Target, a DUF4440 domain-containing protein from Bacteroidota: MNKRILTSLSLVFAFNSIFAQTNEEKYAKDVKSIDAIINAYYDVVSGSSSEPWEFERDKYIHSENAVITRLDENGKAESRTLEAEYIPIGLSPKENFYEKELKRIVSKYGNIAQVWSAFEIRTDPETESNIRGLNSVQLHFENGRWWIDSWTCEMESEKSSVVTEFLSN

Starting binder, a nanobody (VHH): EVQLVESGGGLVQAGGSLRLSCAASGSISNFLLTGWYRQAPGKQRVVVASITNYGSTTYSNSVKGRFTISRDNAKNTVYLQMNSLKPEDTAVYYCWLFDNWGVFYWGQGTQVTVSS

Folding the sequences together gives this model.
Amino acid sequence: MNKRILTSLSLVFAFNSIFAQTNEEKYAKDVKSIDAIINAYYDVVSGSSSEPWEFERDKYIHSENAVITRLDENGKAESRTLEAEYIPIGLSPKENFYEKELKRIVSKYGNIAQVWSAFEIRTDPETESNIRGLNSVQLHFENGRWWIDSWTCEMESEKSSVVTEFLSN
Amino acid sequence: EVQLVESGGGLVQAGGSLRLSCAASGSISNFLLTGWYRQAPGKQRVVVASITNYGSTTYSNSVKGRFTISRDNAKNTVYLQMNSLKPEDTAVYYCWLFDNWGVFYWGQGTQVTVSS
């Protein structure tokens, strides 16, 4: 083996070890409780157009095979993996986008949980929100941390009063 | 892939009117929010108006009372009626859509020029 090749590989490894921080170290607080992991989600998806995408943080809070299901305005369901959801978002221009939670109801038994989470969306933080939705979130506890396993989402529309109904309870 | 085609731009004298159209290649009923940006030469783009899938609208202060946004879901089209145009309205106007999956789409823009 050439001495230069071995030296270069060792230097790259040492450099990465000095500056690398594991995702476990970076995001440990995000996954310690159900409240923390849901808060982290809304923080991850929110930001100005000048801020970088937090794809690694979003990936960390979800289980490997997490599934996102969204109903369209006509009630048709479409499902994507987390990675399949990223691709079109990462290829599109970044815009101001803020998702704010309105109400949360947590149901936990042992190491599994379900969360109802209503939210509103703004693309301008200084104007009144006029877009709302409801998430049903499935979670489990494993290896000392919480994991998000799935989201099923319905948006409020002319044909759906799901958020109004949820907020009334 | 959703494609957006803006039309209706052009040259107009101050005090005149134009109607911009934005035709989408697919159903706009799947879009939560649609709107218009504008960008004047050498300036950042700014929001002009937006409208939700419910028909709720927002306007920038500079255009309130002069511009009206609307959408026609059956025609997959978003409109911007621009009245009482001023030279400071001169810009490239971009239509944009925001879908149910968090993706933004923009058109190529249409030029509006308001002469004094």
């Amino acid at each position: 083996m050439n001495k230069r090749i071995l030296t270069s590989l060792s230097l790259v490894f040492a450099f990465n070890s000095i500056f690398a921080q594991t995702n476990e170290e970076k995001y440990a607080k995000d996954v310690k409780s159900i409240d923390a992991i849901i808060n982290a989600y809304y923080d991850v998806v929110s930001g100005s157009s000048s801020e970088p995408w937090e794809f690694e943080r979003d990936k960390y809070i979800h289980s490997e095979n997490a599934v996102i299901t969204r109903l369209d305005e006509n009630g048709k369901a479409e499902s994507r993996t987390l990675e399949a959801e990223y691709i079109p978002i990462g290829l599109s221009p970044k815009e101001n986008f803020y998702e704010k939670e309105l109400k949360r109801i947590v149901s936990k038994y042992g190491n599994i949980a379900q969360v109802w989470s209503a939210f509103e969306i703004r693309t301008d933080p200084e104007t009144e929100s006029n877009i709302r939705g409801l998430n049903s979130v499935q979670l489990h506890f494993e290896n000392g941390r919480w994991w998000i396993d799935s989201w099923t989402c319905e948006m409020e529309s002319e044909k759906s009063s799901v958020v109004t109904e949820f907020l009334s309870n | 892939e959703v494609q957006l085609v803006e039309s209706g731009g052009g040259l107009v004298q101050a005090g005149g009117s134009l109607r911009l159209s934005c035709a989408a290649s697919g159903s706009i009923s799947n879009f939560l929010l649609t709107g218009w940006y504008r960008q004047a030469p050498g300036k950042q783009r700014v929001v002009v108006a937006s409208i939700t899938n419910y028909g709720s609208t927002t306007y920038s202060n500079s255009v309130k009372g002069r511009f009206t946004i609307s959408r026609d879901n059956a025609k997959n089209t978003v409109y911007l009626q621009m009245n009482s145009l001023k030279p400071e309205d001169t810009a490239v106007y971009y239509c944009w859509l925001f879908d149910n999956w968090g993706v933004f789409y923009w058109g190529q823009g249409t030029q509006v020029t308001v002469s004094s």

The site spans target strands carrying Ile68, Arg70, Glu78, Arg80, Ile131 and Met155, helical residues Glu85, Pro88 and Ile89, and loops carrying Glu95, Phe97, Thr123, Asn130 and Ser157. All three nanobody CDRs reach it, as do framework residues Tyr37 and Arg45. Numbering is sequential along each chain and follows no antibody scheme. Structures and outcomes alike come from computer prediction, with no binding assay behind them. Each variant is built on, and compared with, the best design so far; edits always refer to the binder.

Tyr54→Gln in CDR2 with Asn100→Asp in CDR3 leaves predicted binding about the same. Gln54 rests against target Ser157, as the tyrosine does. Asn100 lies against target Arg70 and hydrogen-bonds to the Leu71 backbone, whereas Asp100 only grazes Arg70 and Asp72. The weakened contact has no evident cost in this pair, and neither edit is kept.

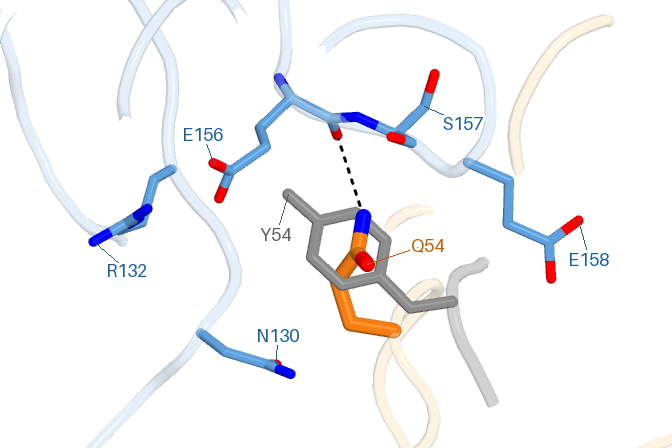
Tyr54→Gln near target Asn130, Arg132, Glu156, Ser157 and Glu158, with the old side chain gray, the new one orange and target residues blue. The close-ups each come from a single predicted structure, whose polar contacts are dashed; a bond that most other predictions lack is treated as absent in the text.

Tyr54→Phe alone ranks level with the starting design. The ring still meets target Ser157 and also reaches Glu158, while binder Thr58 picks up target Thr127. The tyrosine hydroxyl appears dispensable, but removing it brings no advantage, so Tyr54 stays.

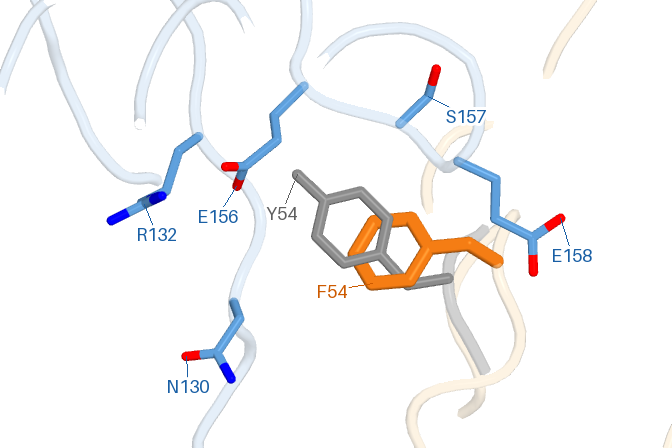
Tyr54→Phe beside target Glu156, Ser157 and Glu158.

With Trp101→Gln in CDR3, predicted affinity decreases sharply. The tryptophan lies across target Ile68, Arg70, Glu78, Ser79, Arg80 and Glu85 and hydrogen-bonds to Glu78; with glutamine, the model cannot place the binder reliably. Glutamine can donate a hydrogen bond, but probably lacks the broad, flat surface needed to cover Ile68 and the long stems of the charged side chains. Trp101 is retained.

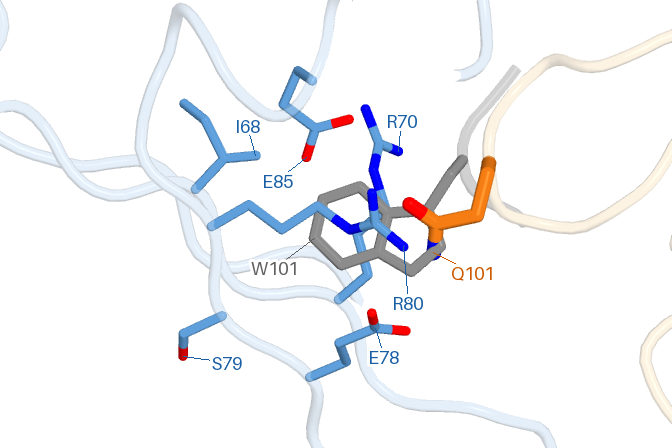
Trp101→Gln among target Ile68, Arg70, Glu78, Ser79, Arg80 and Glu85.

Asn30→Tyr in CDR1 makes no appreciable difference to predicted binding. Asparagine hardly reaches target Asp72, while the larger tyrosine leans on Asp72 and Glu73, and binder Asn53 gains a hydrogen bond to the target Glu156 backbone. Covering these acidic residues with a ring seems to be worth little, and the edit is dropped.

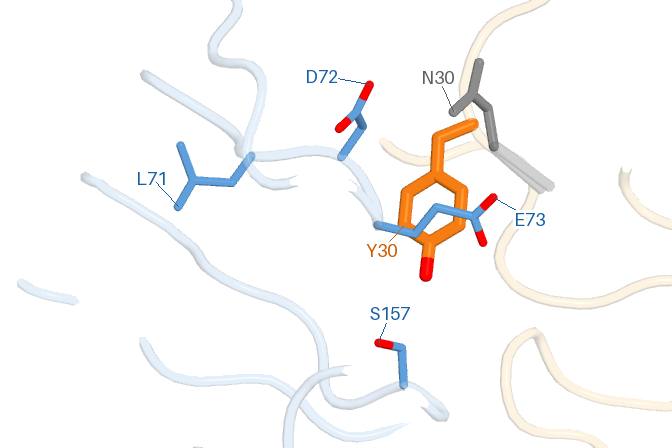
Asn30→Tyr beside target Leu71, Asp72 and Glu73.

Asn100→Leu and Phe104→Arg, both in CDR3, together leave the ranking essentially unchanged. Leu100 contacts target Arg70 and Asp72 but cannot make the asparagine's hydrogen bond to Leu71. Arg104 keeps the phenylalanine's contacts with target Glu95 and Thr123, adding a salt bridge to Glu95 and a hydrogen bond to the Asn96 backbone. However, binder Arg45 loses its own bridge to Glu95, so one ion pair may simply replace another. Neither edit is carried forward.

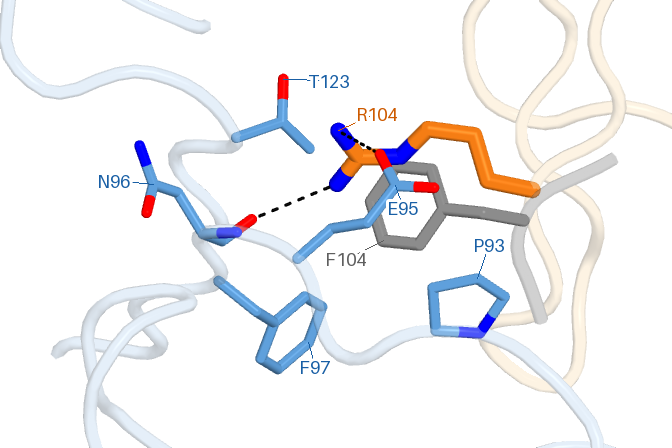
Phe104→Arg near target Glu95, Asn96, Phe97 and Thr123.

Leu33→Phe in CDR1 with Trp101→Phe is less likely to bind, by the model. No dependable bound arrangement emerges to replace the one in which Leu33 meets target Ile131 and Trp101 spans its patch. Phenylalanine is smaller than tryptophan and cannot hydrogen-bond to target Glu78, which could explain the decline, although the two edits are not separated here. Both are set aside.

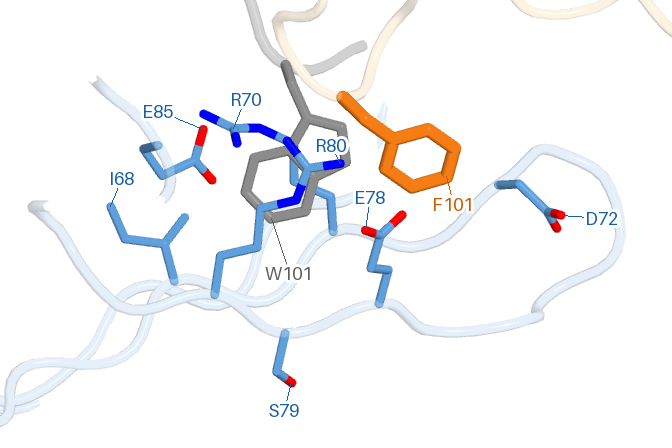
Trp101→Phe among target Ile68, Arg70, Glu78, Arg80 and Glu85.

Gly102→Lys in CDR3 is expected to enhance affinity. Glycine only brushes target Ile89. Lysine lays its chain against target Phe97, forms a salt bridge with Glu99 and hydrogen-bonds to Tyr41. A long hydrocarbon stem with a positive tip suits an aromatic ring next to an acid, and these gains apparently outweigh the nearby positive charge of target Arg70. This becomes the best design so far.

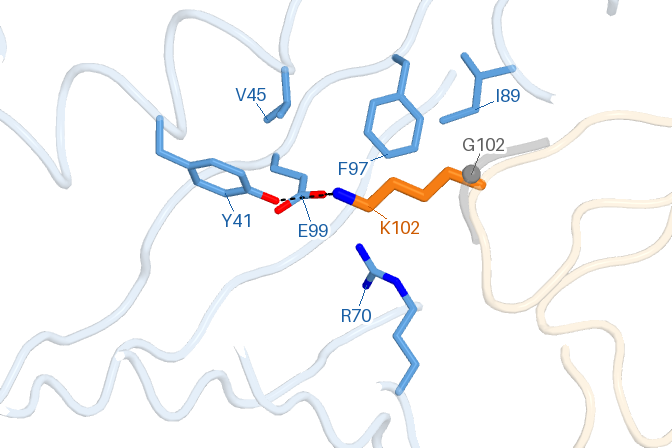
Gly102→Lys near target Tyr41, Arg70, Ile89, Phe97 and Glu99.

Predicted binding is stronger when Thr58→Gly in CDR2 is combined with Phe98→Leu and Lys102→Arg in CDR3. Arg102 preserves the contact with target Phe97 and the bridge to Glu99, still close to Arg70, but lacks the Tyr41 hydrogen bond. Leu98 holds on to target Phe97 and gives up Ile121, position 58 remains marginal, and binder Leu33 gains target Thr123. These contacts do not clearly explain the improvement, and no single edit can be credited. All three are carried forward.

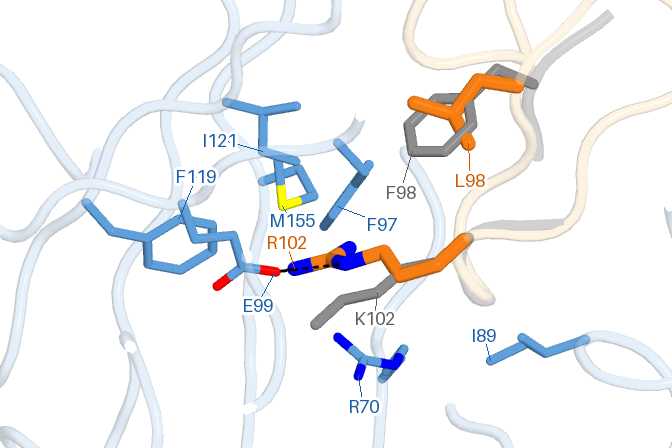
Lys102→Arg and Phe98→Leu near target Arg70, Phe97, Glu99 and Ile121.

Trp101→Glu ranks far lower than the best design so far. Glutamate forms a salt bridge with target Arg80, but the tryptophan's broad contact and its hydrogen bond to Glu78 disappear, and binder Leu33 loses target Thr123. One ion pair seems a poor substitute for the ring, particularly on a patch that also holds the acidic Glu78 and Glu85. The edit is discarded.

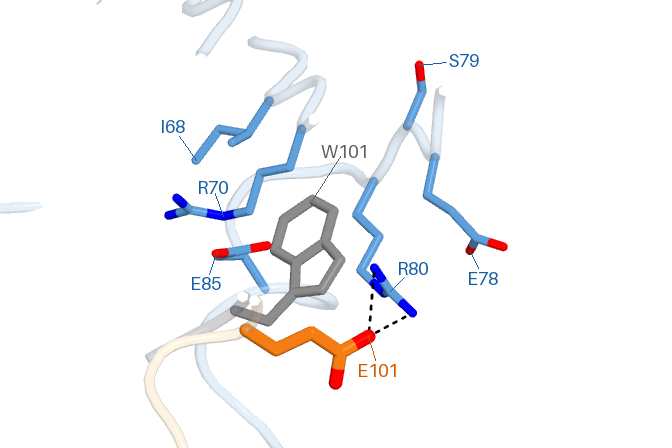
Trp101→Glu among target Arg70, Glu78, Arg80 and Glu85.

Predicted affinity increases with Leu33→Phe in CDR1 and Ser50→Asn in CDR2. Leu33 touches target Thr123 and Ile131; the phenylalanine also reaches Ile121, Ser129 and Asn130. Ser50 has no consistent partner, whereas the longer Asn50 hydrogen-bonds to target Thr123, Thr127 and Ser129. The framework joins in, with binder Val47 against target Glu126 and Thr127 and the Asn61 backbone bonding to Glu126. A ring between the isoleucines and an amide facing the polar loop are both plausible contributors, and both enter the best design so far. The result also points to Trp101→Phe as the likelier liability in the earlier pairing with Leu33→Phe.

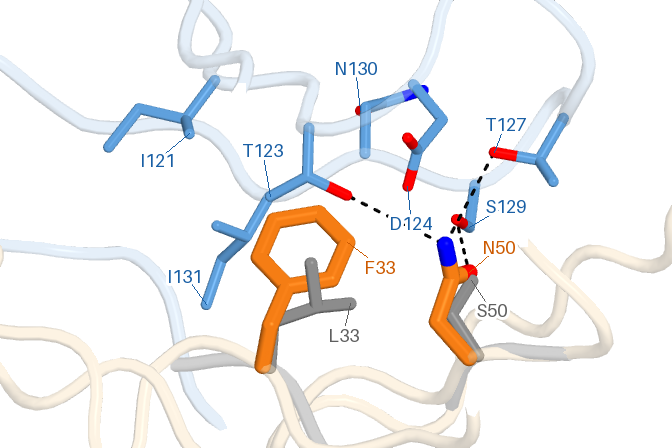
Leu33→Phe and Ser50→Asn beside target Ile121, Thr123, Thr127, Ser129, Asn130 and Ile131.

Trp101→Asn is expected to reduce affinity greatly. The short amide only skims target Arg70, Glu78, Arg80 and Ile89, leaving the tryptophan's patch largely uncovered. Distant contacts also lapse, including binder Phe33 with target Asn130 and the hydrogen bond from binder Asn50 to target Thr127, which suggests that the tryptophan helps seat the whole nanobody. Trp101 stays.

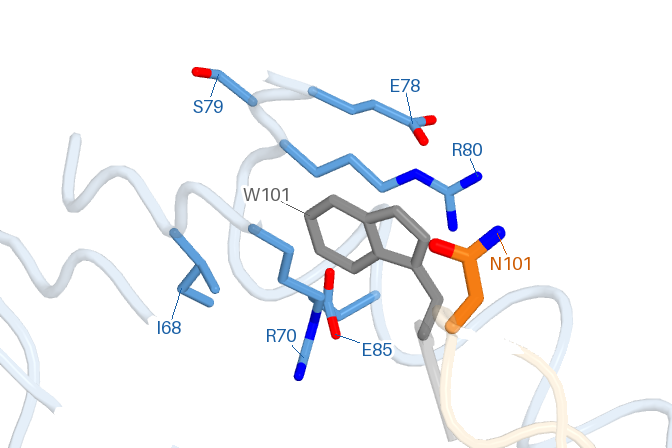
Trp101→Asn among target Ile68, Arg70, Glu78, Arg80 and Glu85.

Asn30→Ser with Phe33→Leu, both in CDR1, gives weaker predicted binding. Position 30 makes only glancing contact with target Asp72 and Glu73 in either form. Leu33 keeps target Thr123 and Ile131 but falls short of Ile121, Ser129 and Asn130, and binder Val47 and Asn61 lose target Glu126. Loss of the ring is the more probable cause, though it is not tested alone. Neither edit is kept.

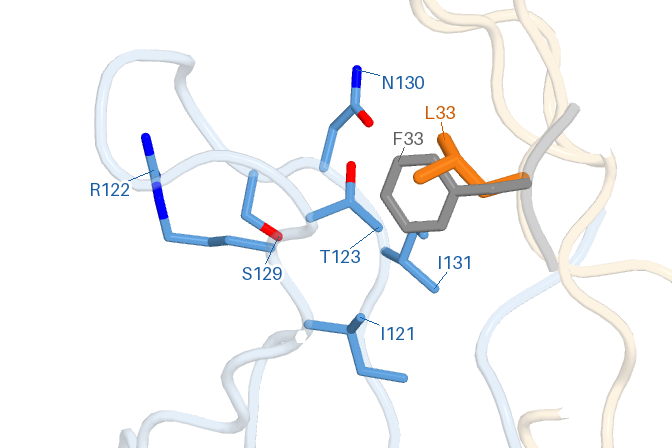
Phe33→Leu beside target Ile121, Thr123, Ser129, Asn130 and Ile131.

Tyr54→Arg and Ser56→Asn in CDR2 are about as likely to bind as the best design so far, by the model. Tyr54 lies along target Glu156, Ser157 and Glu158. Arginine keeps the first two and forms a salt bridge with Glu156, but sits near target Arg132, whose like charge may offset the gain. Position 56 stays at the fringe of target Ser129 and Asn130. The pair is not adopted.

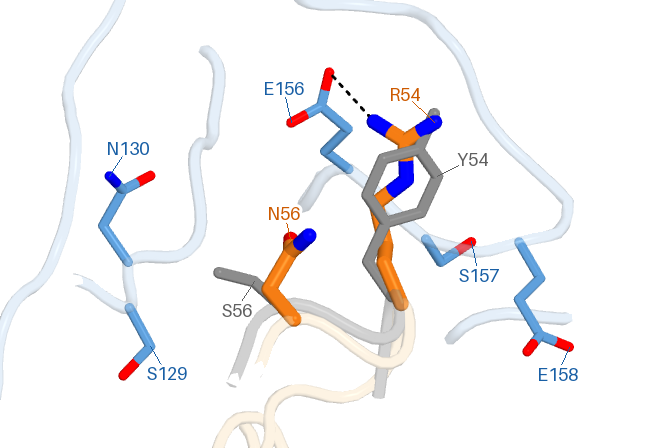
Tyr54→Arg and Ser56→Asn near target Ser129, Asn130, Glu156, Ser157 and Glu158.

Ser56→Asn alone holds predicted affinity steady. Asparagine settles more closely against target Ser129, and binder Tyr54 gains a hydrogen bond to target Glu156, but binder Thr52 loses target Asn130. The exchange looks even, and suggests that Tyr54→Arg is also roughly neutral. Ser56 is retained.

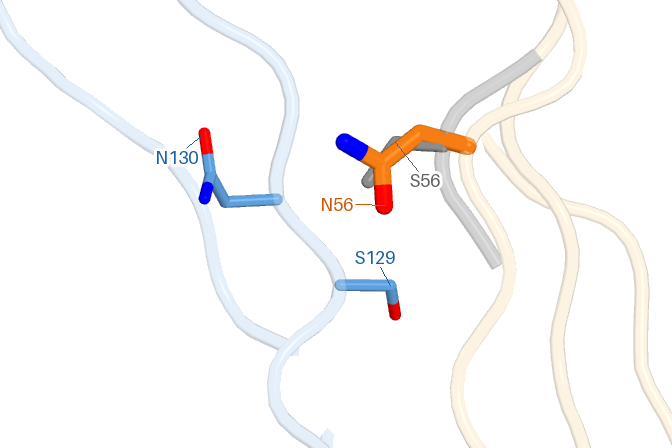
Ser56→Asn beside target Ser129 and Asn130.

For Asn100→Arg with Trp101→Leu in CDR3, predicted binding is much weaker. Arg100 trades the hydrogen bond to the target Leu71 backbone for a salt bridge with Glu73. Leu101 contacts only target Arg80 and cannot bond to Glu78. Given the other replacements at 101, losing the tryptophan probably dominates, and hydrophobicity alone seems insufficient there. Both edits are discarded.

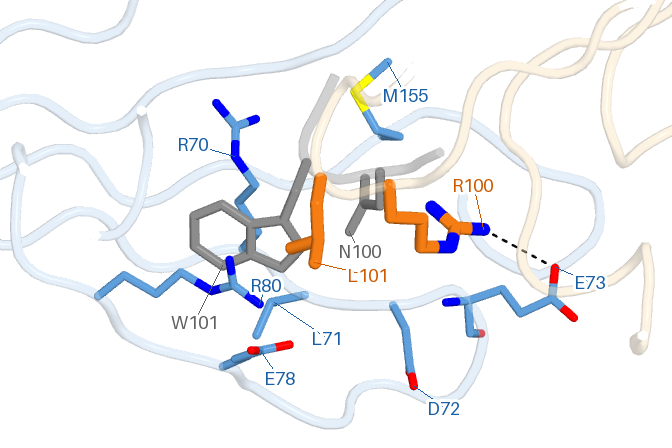
Trp101→Leu and Asn100→Arg near target Arg70, Leu71, Glu73, Glu78 and Arg80.

Thr52→Lys in CDR2 ranks lower. Like threonine, lysine rests on target Asn130 and Ile131, and it adds a hydrogen bond to the Asn130 backbone, so the contacts do not account for the decline. Confining a long, charged chain without an acidic partner may be costly. Thr52 stays.

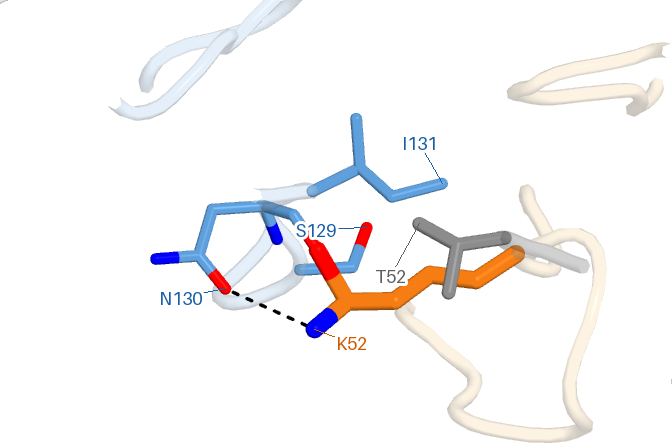
Thr52→Lys beside target Ser129, Asn130 and Ile131.

The best design overall carries Leu33→Phe, Ser50→Asn, Thr58→Gly, Phe98→Leu and Gly102→Arg. It ranks far higher than the starting nanobody, and its interface is predicted with confidence.

Final sequence: EVQLVESGGGLVQAGGSLRLSCAASGSISNFLFTGWYRQAPGKQRVVVANITNYGSTGYSNSVKGRFTISRDNAKNTVYLQMNSLKPEDTAVYYCWLLDNWRVFYWGQGTQVTVSS

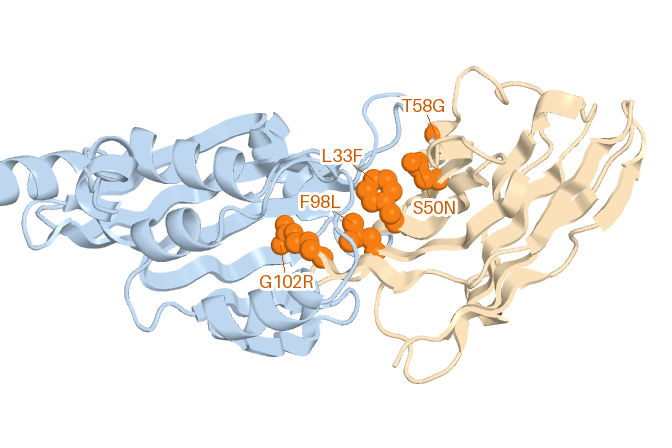
The whole final complex, with the target pale blue, the binder pale orange and side chains that differ from the start as orange spheres.

Against this target, the predictions favor tryptophan at binder position 101, covering the patch around target Ile68, Arg70 and Arg80 and hydrogen-bonding to Glu78. They favor a long, positive side chain at 102, arginine or lysine, lying on target Phe97 and pairing with Glu99. They also favor an aromatic ring at 33 against target Ile121 and Ile131, together with asparagine at 50 bonding to the loop from Thr123 to Ser129. Leu98 and Gly58 belong to an improved combination, but their separate value is unknown. Binder positions 30, 54, 56, 100 and 104 accept some substitutions without predicted gain, even when a new salt bridge forms. The changes to avoid, by the model, are a smaller side chain at 101, whether polar, acidic or hydrophobic, lysine in place of Thr52, and probably a return to leucine at 33.